Nanobody substitutions against an Archaeoglobi exonuclease domain-containing protein

Target, an exonuclease domain-containing protein from Archaeoglobi: MEGNLRKIQFLSVDLETTGLNQKKDEIIAIGAVPIVGTRIMAGESYYRLLRPEKFKFESMKFHGLDPARLKTANNFSEIAEEVVELLRGKVLVGYAVEIDYGFLKRALKKEGYKLENRRIDVIDFERAVCYILGERPVEKMSLDSLAKKYKIDVSYRHNALADAFITAQIFQFQLLKILKYGIKTINMLFDLLKRVERDRHYHIF

Starting nanobody, numbered sequentially along the chain: QVQLVESGGGLVQAGGSLRLSCAASGFTGSIYSMAWYRQAPGKEREWVAAIYIQSGSTKYADSVKGRFTISRDNAKNTVYLQMNSLKPEDTAVYYCYVSATYPYWGQGTQVTVSA

Computed backbone of the complex, before any changes:
Amino acid sequence: MEGNLRKIQFLSVDLETTGLNQKKDEIIAIGAVPIVGTRIMAGESYYRLLRPEKFKFESMKFHGLDPARLKTANNFSEIAEEVVELLRGKVLVGYAVEIDYGFLKRALKKEGYKLENRRIDVIDFERAVCYILGERPVEKMSLDSLAKKYKIDVSYRHNALADAFITAQIFQFQLLKILKYGIKTINMLFDLLKRVERDRHYHIF
Amino acid sequence: QVQLVESGGGLVQAGGSLRLSCAASGFTGSIYSMAWYRQAPGKEREWVAAIYIQSGSTKYADSVKGRFTISRDNAKNTVYLQMNSLKPEDTAVYYCYVSATYPYWGQGTQVTVSA
Repeated sequence: MEGNLRKIQFLSVDLETTGLNQKKDEIIAIGAVPIVGTRIMAGESYYRLLRPEKFKFESMKFHGLDPARLKTANNFSEIAEEVVELLRGKVLVGYAVEIDYGFLKRALKKEGYKLENRRIDVIDFERAVCYILGERPVEKMSLDSLAKKYKIDVSYRHNALADAFITAQIFQFQLLKILKYGIKTINMLFDLLKRVERDRHYHIF
Repeated sequence: QVQLVESGGGLVQAGGSLRLSCAASGFTGSIYSMAWYRQAPGKEREWVAAIYIQSGSTKYADSVKGRFTISRDNAKNTVYLQMNSLKPEDTAVYYCYVSATYPYWGQGTQVTVSA
């Protein structure tokens, strides 16, 4: 079965940045957790602190990161190739994943790499799960509210790797639910996601 | 327990050659890259060369291109740095670097190149 969801390589990704402006702000941490089908590959996780080029140090204390550790960390250019290899062939999974994807795409472009991965936001996936189950989604979904719904421990929520693990577990529950419903291929999943978004435009009743 | 064991450093005349080795053990997950860094007295640590495990790609600092070659033995998780045409400016402590879930650093091995 081509595109069998149980064989797809997913990657849960979360970033910490100096701000939200993809053109001016920089990646300072990458957390990533591989997922093969429904199996979370915790032993193959990836975490890197990154030394920013232009960042002013004082604002970093808000993130709980030691400035001395950031100053001695690798810069993005030094790890760009391994990040490309980490992402290669993966469907990216995240919370607000388009923000993180934008940061990665811009950073890799500066290093001469083109990023083209498909993405799934766990918020969009939750809407699709609710749609097929006939449930109303919570109006203001967050990583915390989704973790609570699926009874996932968030006591360790303090860095990009921890958030990537929480997101991976949310995704695992969501994926198991759609598999039970009969959505078995990656193309069927993306078709479902598109259909749910289209139906949000055409509410009758 | 993760261990990085470096060897091959020493004293050599300018124009000579050395081969550094770093044996990595105790990793339970994937290794993404292996690299060499160096630090001369009174200077910042600098990147020298890297090898990326999935692609086999190699990259070099401009100061060592054409003189240094990085290679690996994946079966043993061992990375090598062949250093040819050595110059006094290459004198430094050379550090093995292994990128897995977290970055790991070796203890360093001294390379001294005499005029």

All structures and binding outcomes here were predicted by computation, and none was measured.

Round 1. CDR2 glutamine 54 was changed to proline. The glutamine had rested against target Glu85 and hydrogen-bonded to it through the backbone. Predicted affinity fell. Pro54 hardly reached Glu85, and proline's lack of a backbone NH probably cost the bond.

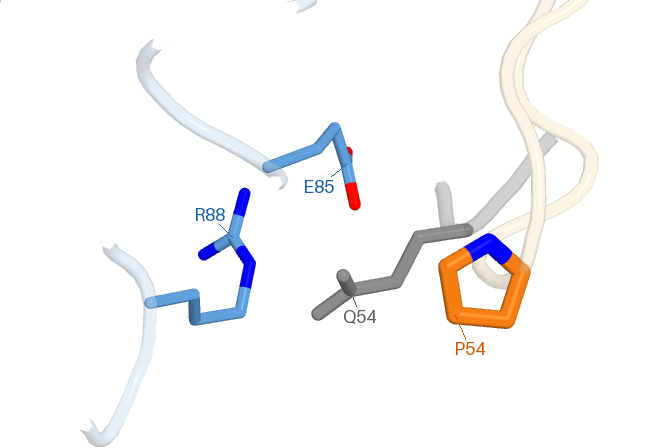
Glutamine 54 to proline near target Glu85 and Arg88, with the old side chain gray, the new one orange and target residues blue. These views use one predicted model apiece and draw its polar contacts as dashes; the discussion ignores those that don't recur across predictions.

Round 2. CDR1 tyrosine 32, which hydrogen-bonded to the target's Glu44 backbone and lay against its Tyr46 and Leu86, became leucine. This was expected to hurt. Leu32 kept the packing and also touched target Glu82 and Glu85, but the Glu44 bond disappeared and hydrogen bonds elsewhere shifted, mostly as losses. The site seemed to need tyrosine's hydroxyl as well as its bulk.

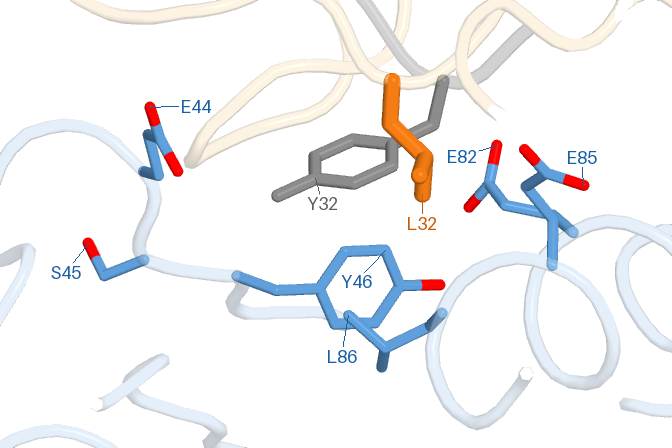
Tyrosine 32 to leucine among target Glu44, Ser45, Tyr46, Glu82, Glu85 and Leu86.

Round 3. The substitution was alanine 100 to serine, at a CDR3 position whose backbone hydrogen-bonded to target Arg48. Predicted affinity held steady. Ser100 made the same bond, and its hydroxyl found no target partner.

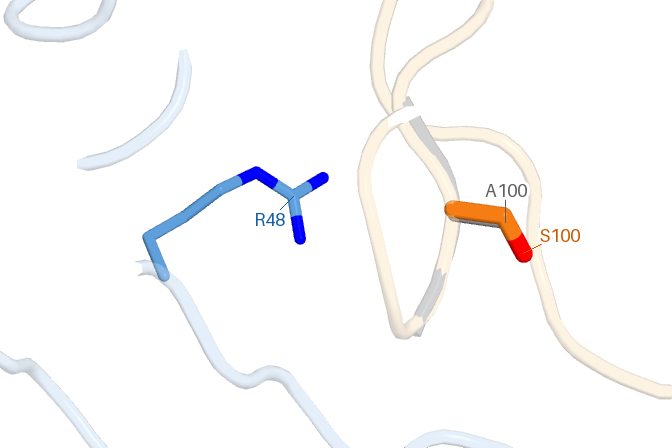
Alanine 100 to serine beside target Arg48.

Round 4. CDR3 proline 103, which leaned on target Arg48, was changed to glutamate. Little difference in binding was predicted. Glu103 stayed against Arg48 and added a hydrogen bond to target Asn74, but formed no salt bridge.

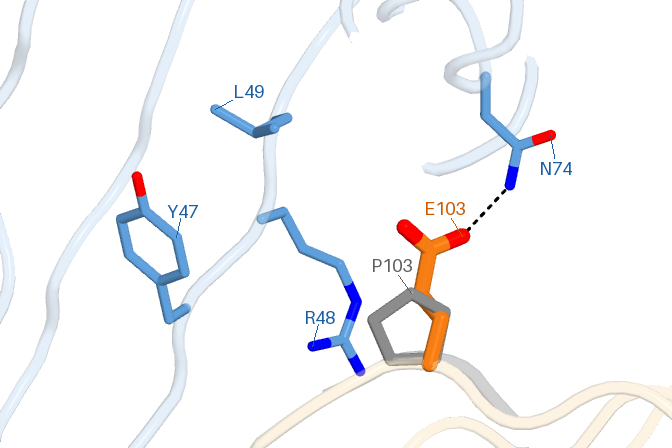
Proline 103 to glutamate near target Tyr47, Arg48, Leu49 and Asn74.

Round 5. Next came proline 103 to aspartate, at the same contact with target Arg48. Predicted affinity rose, and this design became the template. Asp103 still lay against Arg48, while the binder's framework Arg45 gained a hydrogen bond to target Asn74 and its Ser57 lost one to Glu81. Charge alone could not explain the gain, since glutamate had been neutral in effect. The shorter side chain may have left Asn74 more accessible to Arg45.

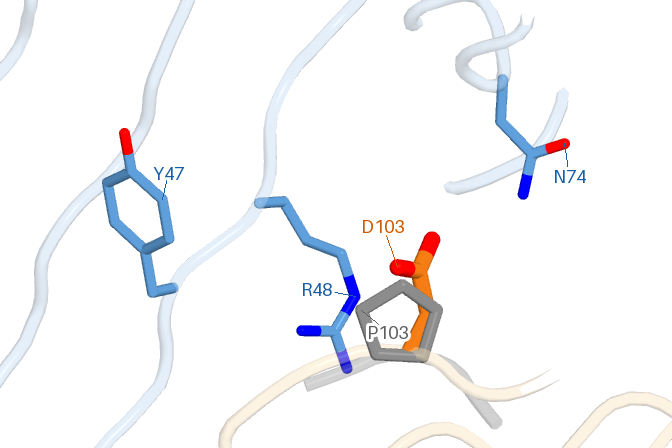
Proline 103 to aspartate near target Tyr47, Arg48 and Asn74.

Round 6. CDR3 tyrosine 102, packed against target Tyr47, was changed to valine. Predicted affinity dropped sharply. Val102 still touched Tyr47, and binder Ser57 regained its bond to Glu81, so the contacts alone did not explain the drop. A small branched side chain probably covered Tyr47 less well than an aromatic ring.

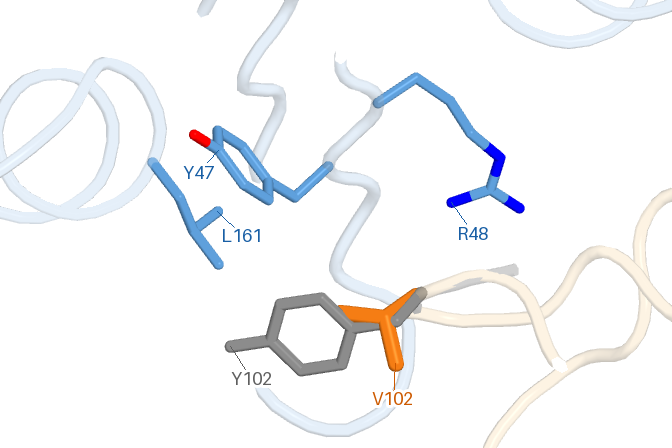
Tyrosine 102 to valine beside target Tyr47, Arg48 and Leu161.

Round 7. Alanine 100 to serine was tried on the Asp103 template, where the alanine's backbone still bonded to target Arg48. It was expected neither to help nor to hurt. That bond persisted. Binder Ser57 gained a hydrogen bond to target Glu81, while binder Lys59 lost its packing there and its bond to Tyr113.

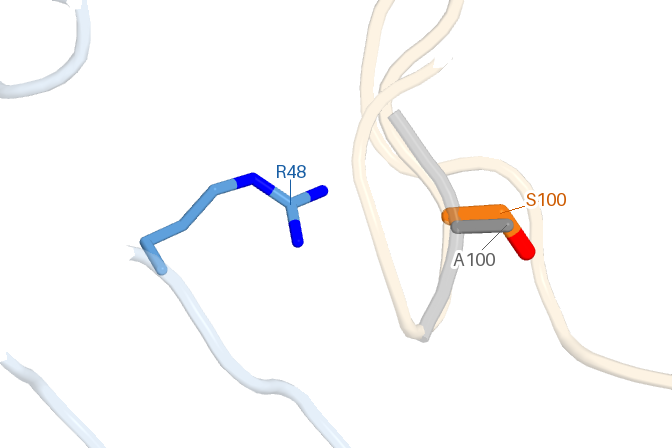
Alanine 100 to serine on the Asp103 template, with target Arg48.

Round 8. CDR1 glycine 29, which only grazed target Gly43, became lysine. The substitution was expected to hurt. Lys29 settled against Gly43 and CDR2 gained hydrogen bonds to target Glu81 and Glu85. However, binder Arg45 lost its bond to Asn74, and binder Tyr52 and Lys59 lost packing on Glu85 and Glu81, respectively. The long side chain may have shifted the pose.

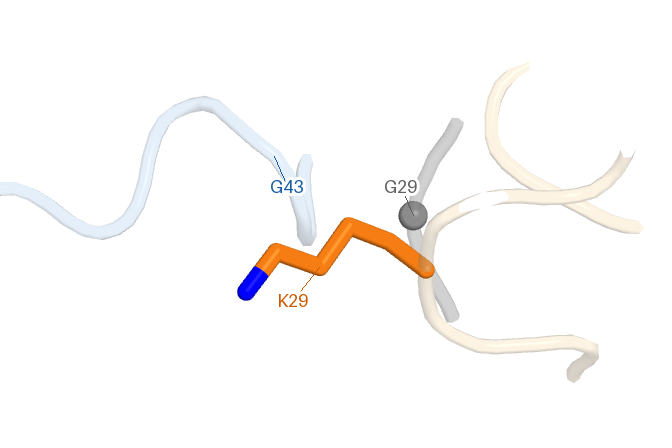
Glycine 29 to lysine beside target Gly43.

Round 9. Three substitutions came together: serine 30 to threonine, serine 57 to lysine and alanine 100 to serine. Ser30 in CDR1 had brushed target Gly43 and Glu44, Ser57 in CDR2 had brushed Glu81 and Glu85, and Ala100 had its backbone bond to Arg48. Predicted affinity rose, and all three entered the template. Thr30 made a backbone-to-backbone hydrogen bond with Gly43 and packed against Glu44. Lys57 lay along Glu81 and formed a salt bridge, a natural fit for this acidic helix. Ser100 kept the existing bond. Positions 30 and 57 were the likelier contributors, though neither was tested alone.

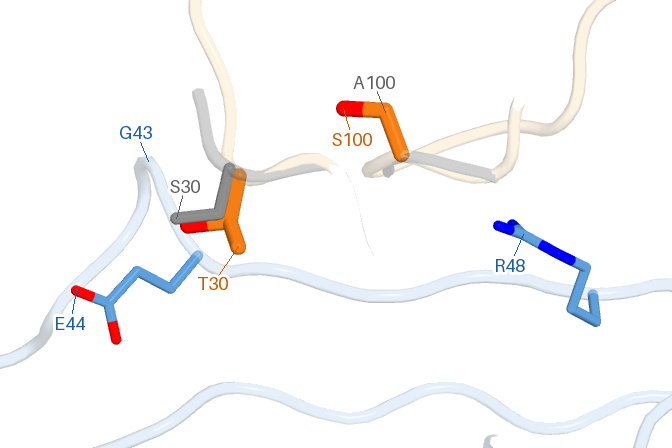
Alanine 100 to serine and serine 30 to threonine, with target Gly43, Glu44 and Arg48.

Round 10. This round combined threonine 30 to serine, glutamine 54 to glutamate and aspartate 103 to proline. Thr30 had engaged target Gly43 and Glu44, Gln54 by now only skimmed Glu85, and Asp103 had rested on Arg48. Together they were expected to hurt. Ser30 lost the backbone bond, Glu54 placed a negative charge close to Glu85, and Pro103 kept the Arg48 contact. Charge repulsion or either reversion could have contributed.

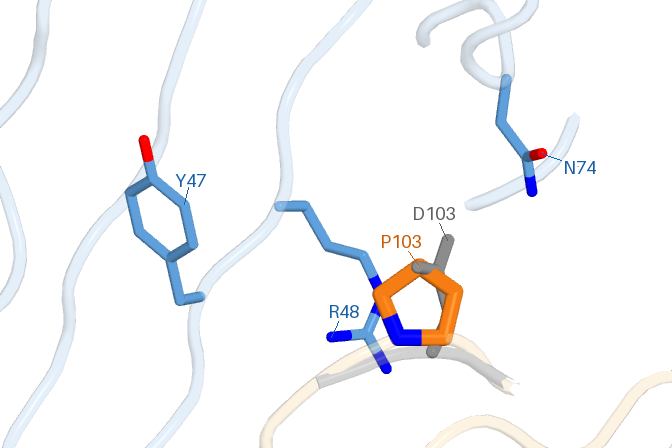
Aspartate 103 to proline near target Tyr47, Arg48 and Asn74.

Round 11. The substitutions were tyrosine 32 to tryptophan, tyrosine 97 to histidine and tyrosine 102 to arginine. Tyr32 had bonded to the target's Glu44 backbone and packed against Tyr46, Glu82 and Leu86. In CDR3, Tyr97 had hydrogen-bonded to target Asn74, and Tyr102 had lain against Tyr47. Predicted affinity fell steeply. The complex could not be modelled reliably, so new contacts were unknown and no single substitution could be blamed.

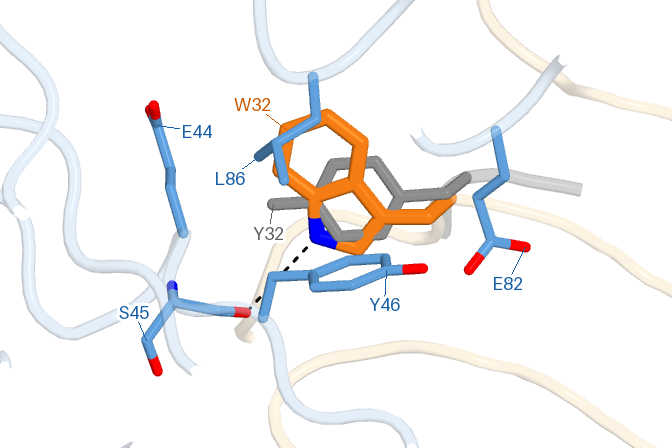
Tyrosine 32 to tryptophan among target Glu44, Ser45, Tyr46, Glu82 and Leu86.

Round 12. Glycine 29, still at the fringe of target Gly43, was changed to asparagine. This was expected to help, and the design became the template. Asn29 packed against Gly43, and binder Thr101 gained another hydrogen bond to target Ser45. Lysine had also reached Gly43, so the advantage may have lain in a compact, neutral side chain doing so without disturbing other contacts.

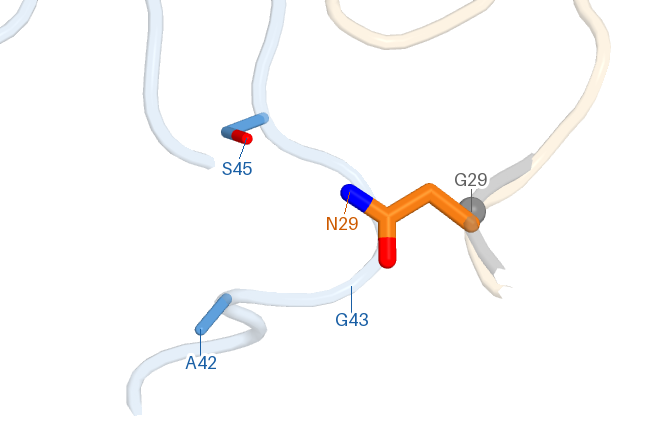
Glycine 29 to asparagine near target Ala42, Gly43 and Ser45.

Round 13. CDR2 tyrosine 52, which lay across target Glu81, Glu82 and Glu85, became arginine. A large fall in affinity was predicted, and no dependable binding pose emerged. Although arginine complemented these acids in charge, it probably could not replace the ring's broad, rigid fit against the helix.

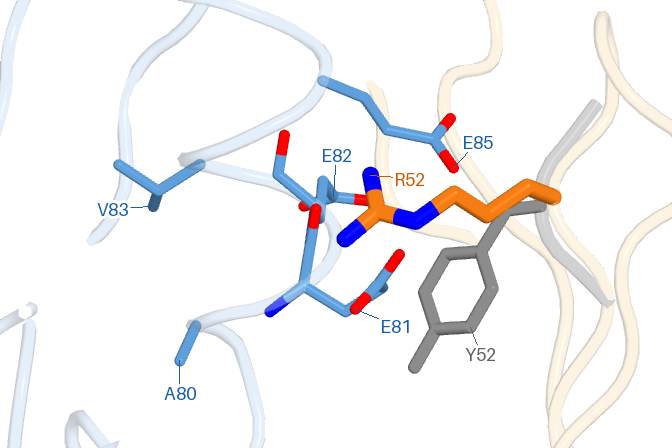
Tyrosine 52 to arginine, overlaid on the template's pose, with target Ala80, Glu81, Glu82, Val83 and Glu85.

Round 14. Lysine 57 to arginine, serine 99 to leucine and threonine 101 to tyrosine were made together. Lys57 had formed the salt bridge with target Glu81. In CDR3, Ser99 had hydrogen-bonded to target Arg48 and Glu82, and Thr101 to Ser45, Tyr47 and Arg48. The combination was expected to hurt badly, and the binder could not be placed with confidence. Leucine lacks serine's hydroxyl, and tyrosine may have crowded the target strand, but the effects could not be separated.

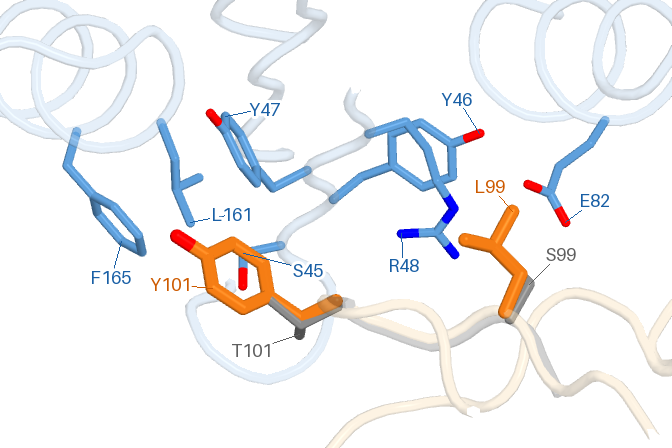
Threonine 101 to tyrosine and serine 99 to leucine, overlaid on the template's pose, with target Ser45, Tyr46, Tyr47, Arg48, Glu82, Leu161 and Phe165.

Round 15. Tyrosine 97, hydrogen-bonded to target Asn74, was changed to aspartate. Predicted affinity plunged, leaving no trustworthy model of the complex. Aspartate was probably too short to reach Asn74, and losing the ring may also have unsettled the base of CDR3.

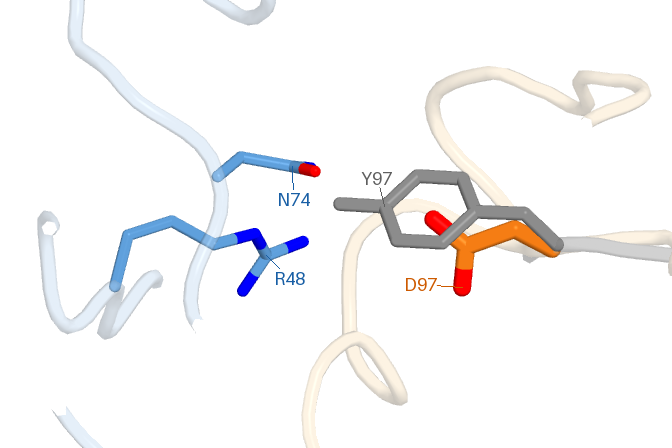
Tyrosine 97 to aspartate, overlaid on the template's pose, with target Arg48 and Asn74.

The best design overall was the round 12 template, carrying Asn29, Thr30, Lys57, Ser100 and Asp103. Its predicted affinity was far above the starting design's, and its interface was modelled with confidence.

Final sequence: QVQLVESGGGLVQAGGSLRLSCAASGFTNTIYSMAWYRQAPGKEREWVAAIYIQSGKTKYADSVKGRFTISRDNAKNTVYLQMNSLKPEDTAVYYCYVSSTYDYWGQGTQVTVSA

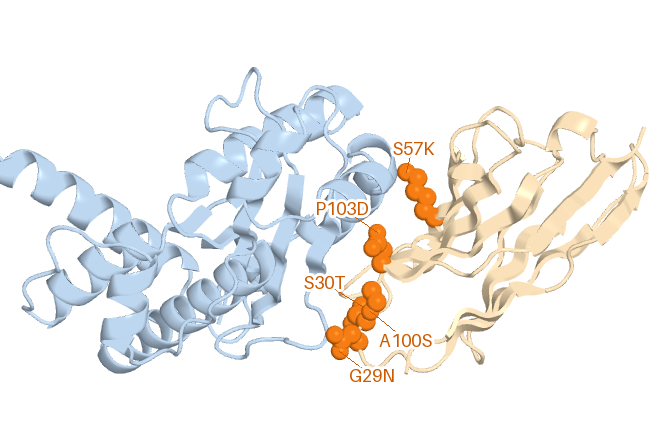
The final complex, with the target pale blue, the binder pale orange and side chains differing from the start as orange spheres.

Against this target, the predictions favored keeping the binder's interface tyrosines: Tyr32 at target Glu44, Tyr46 and Leu86, Tyr52 on the acidic helix, Tyr97 at Asn74 and Tyr102 against Tyr47. Small polar residues at binder positions 99 and 101 carried hydrogen bonds to the target's Ser45 to Arg48 stretch and Glu82, while position 100 accepted alanine or serine. Predicted gains came from weakly engaged positions: asparagine at 29, aspartate at 103, and, within one combined change, threonine at 30 and lysine at 57 opposite target Glu81. The predictions argued against replacing those tyrosines, against lysine at 29 and against proline at 54. Less certainly, they also disfavored bulky residues at 99 and 101 and an acidic residue facing target Glu85.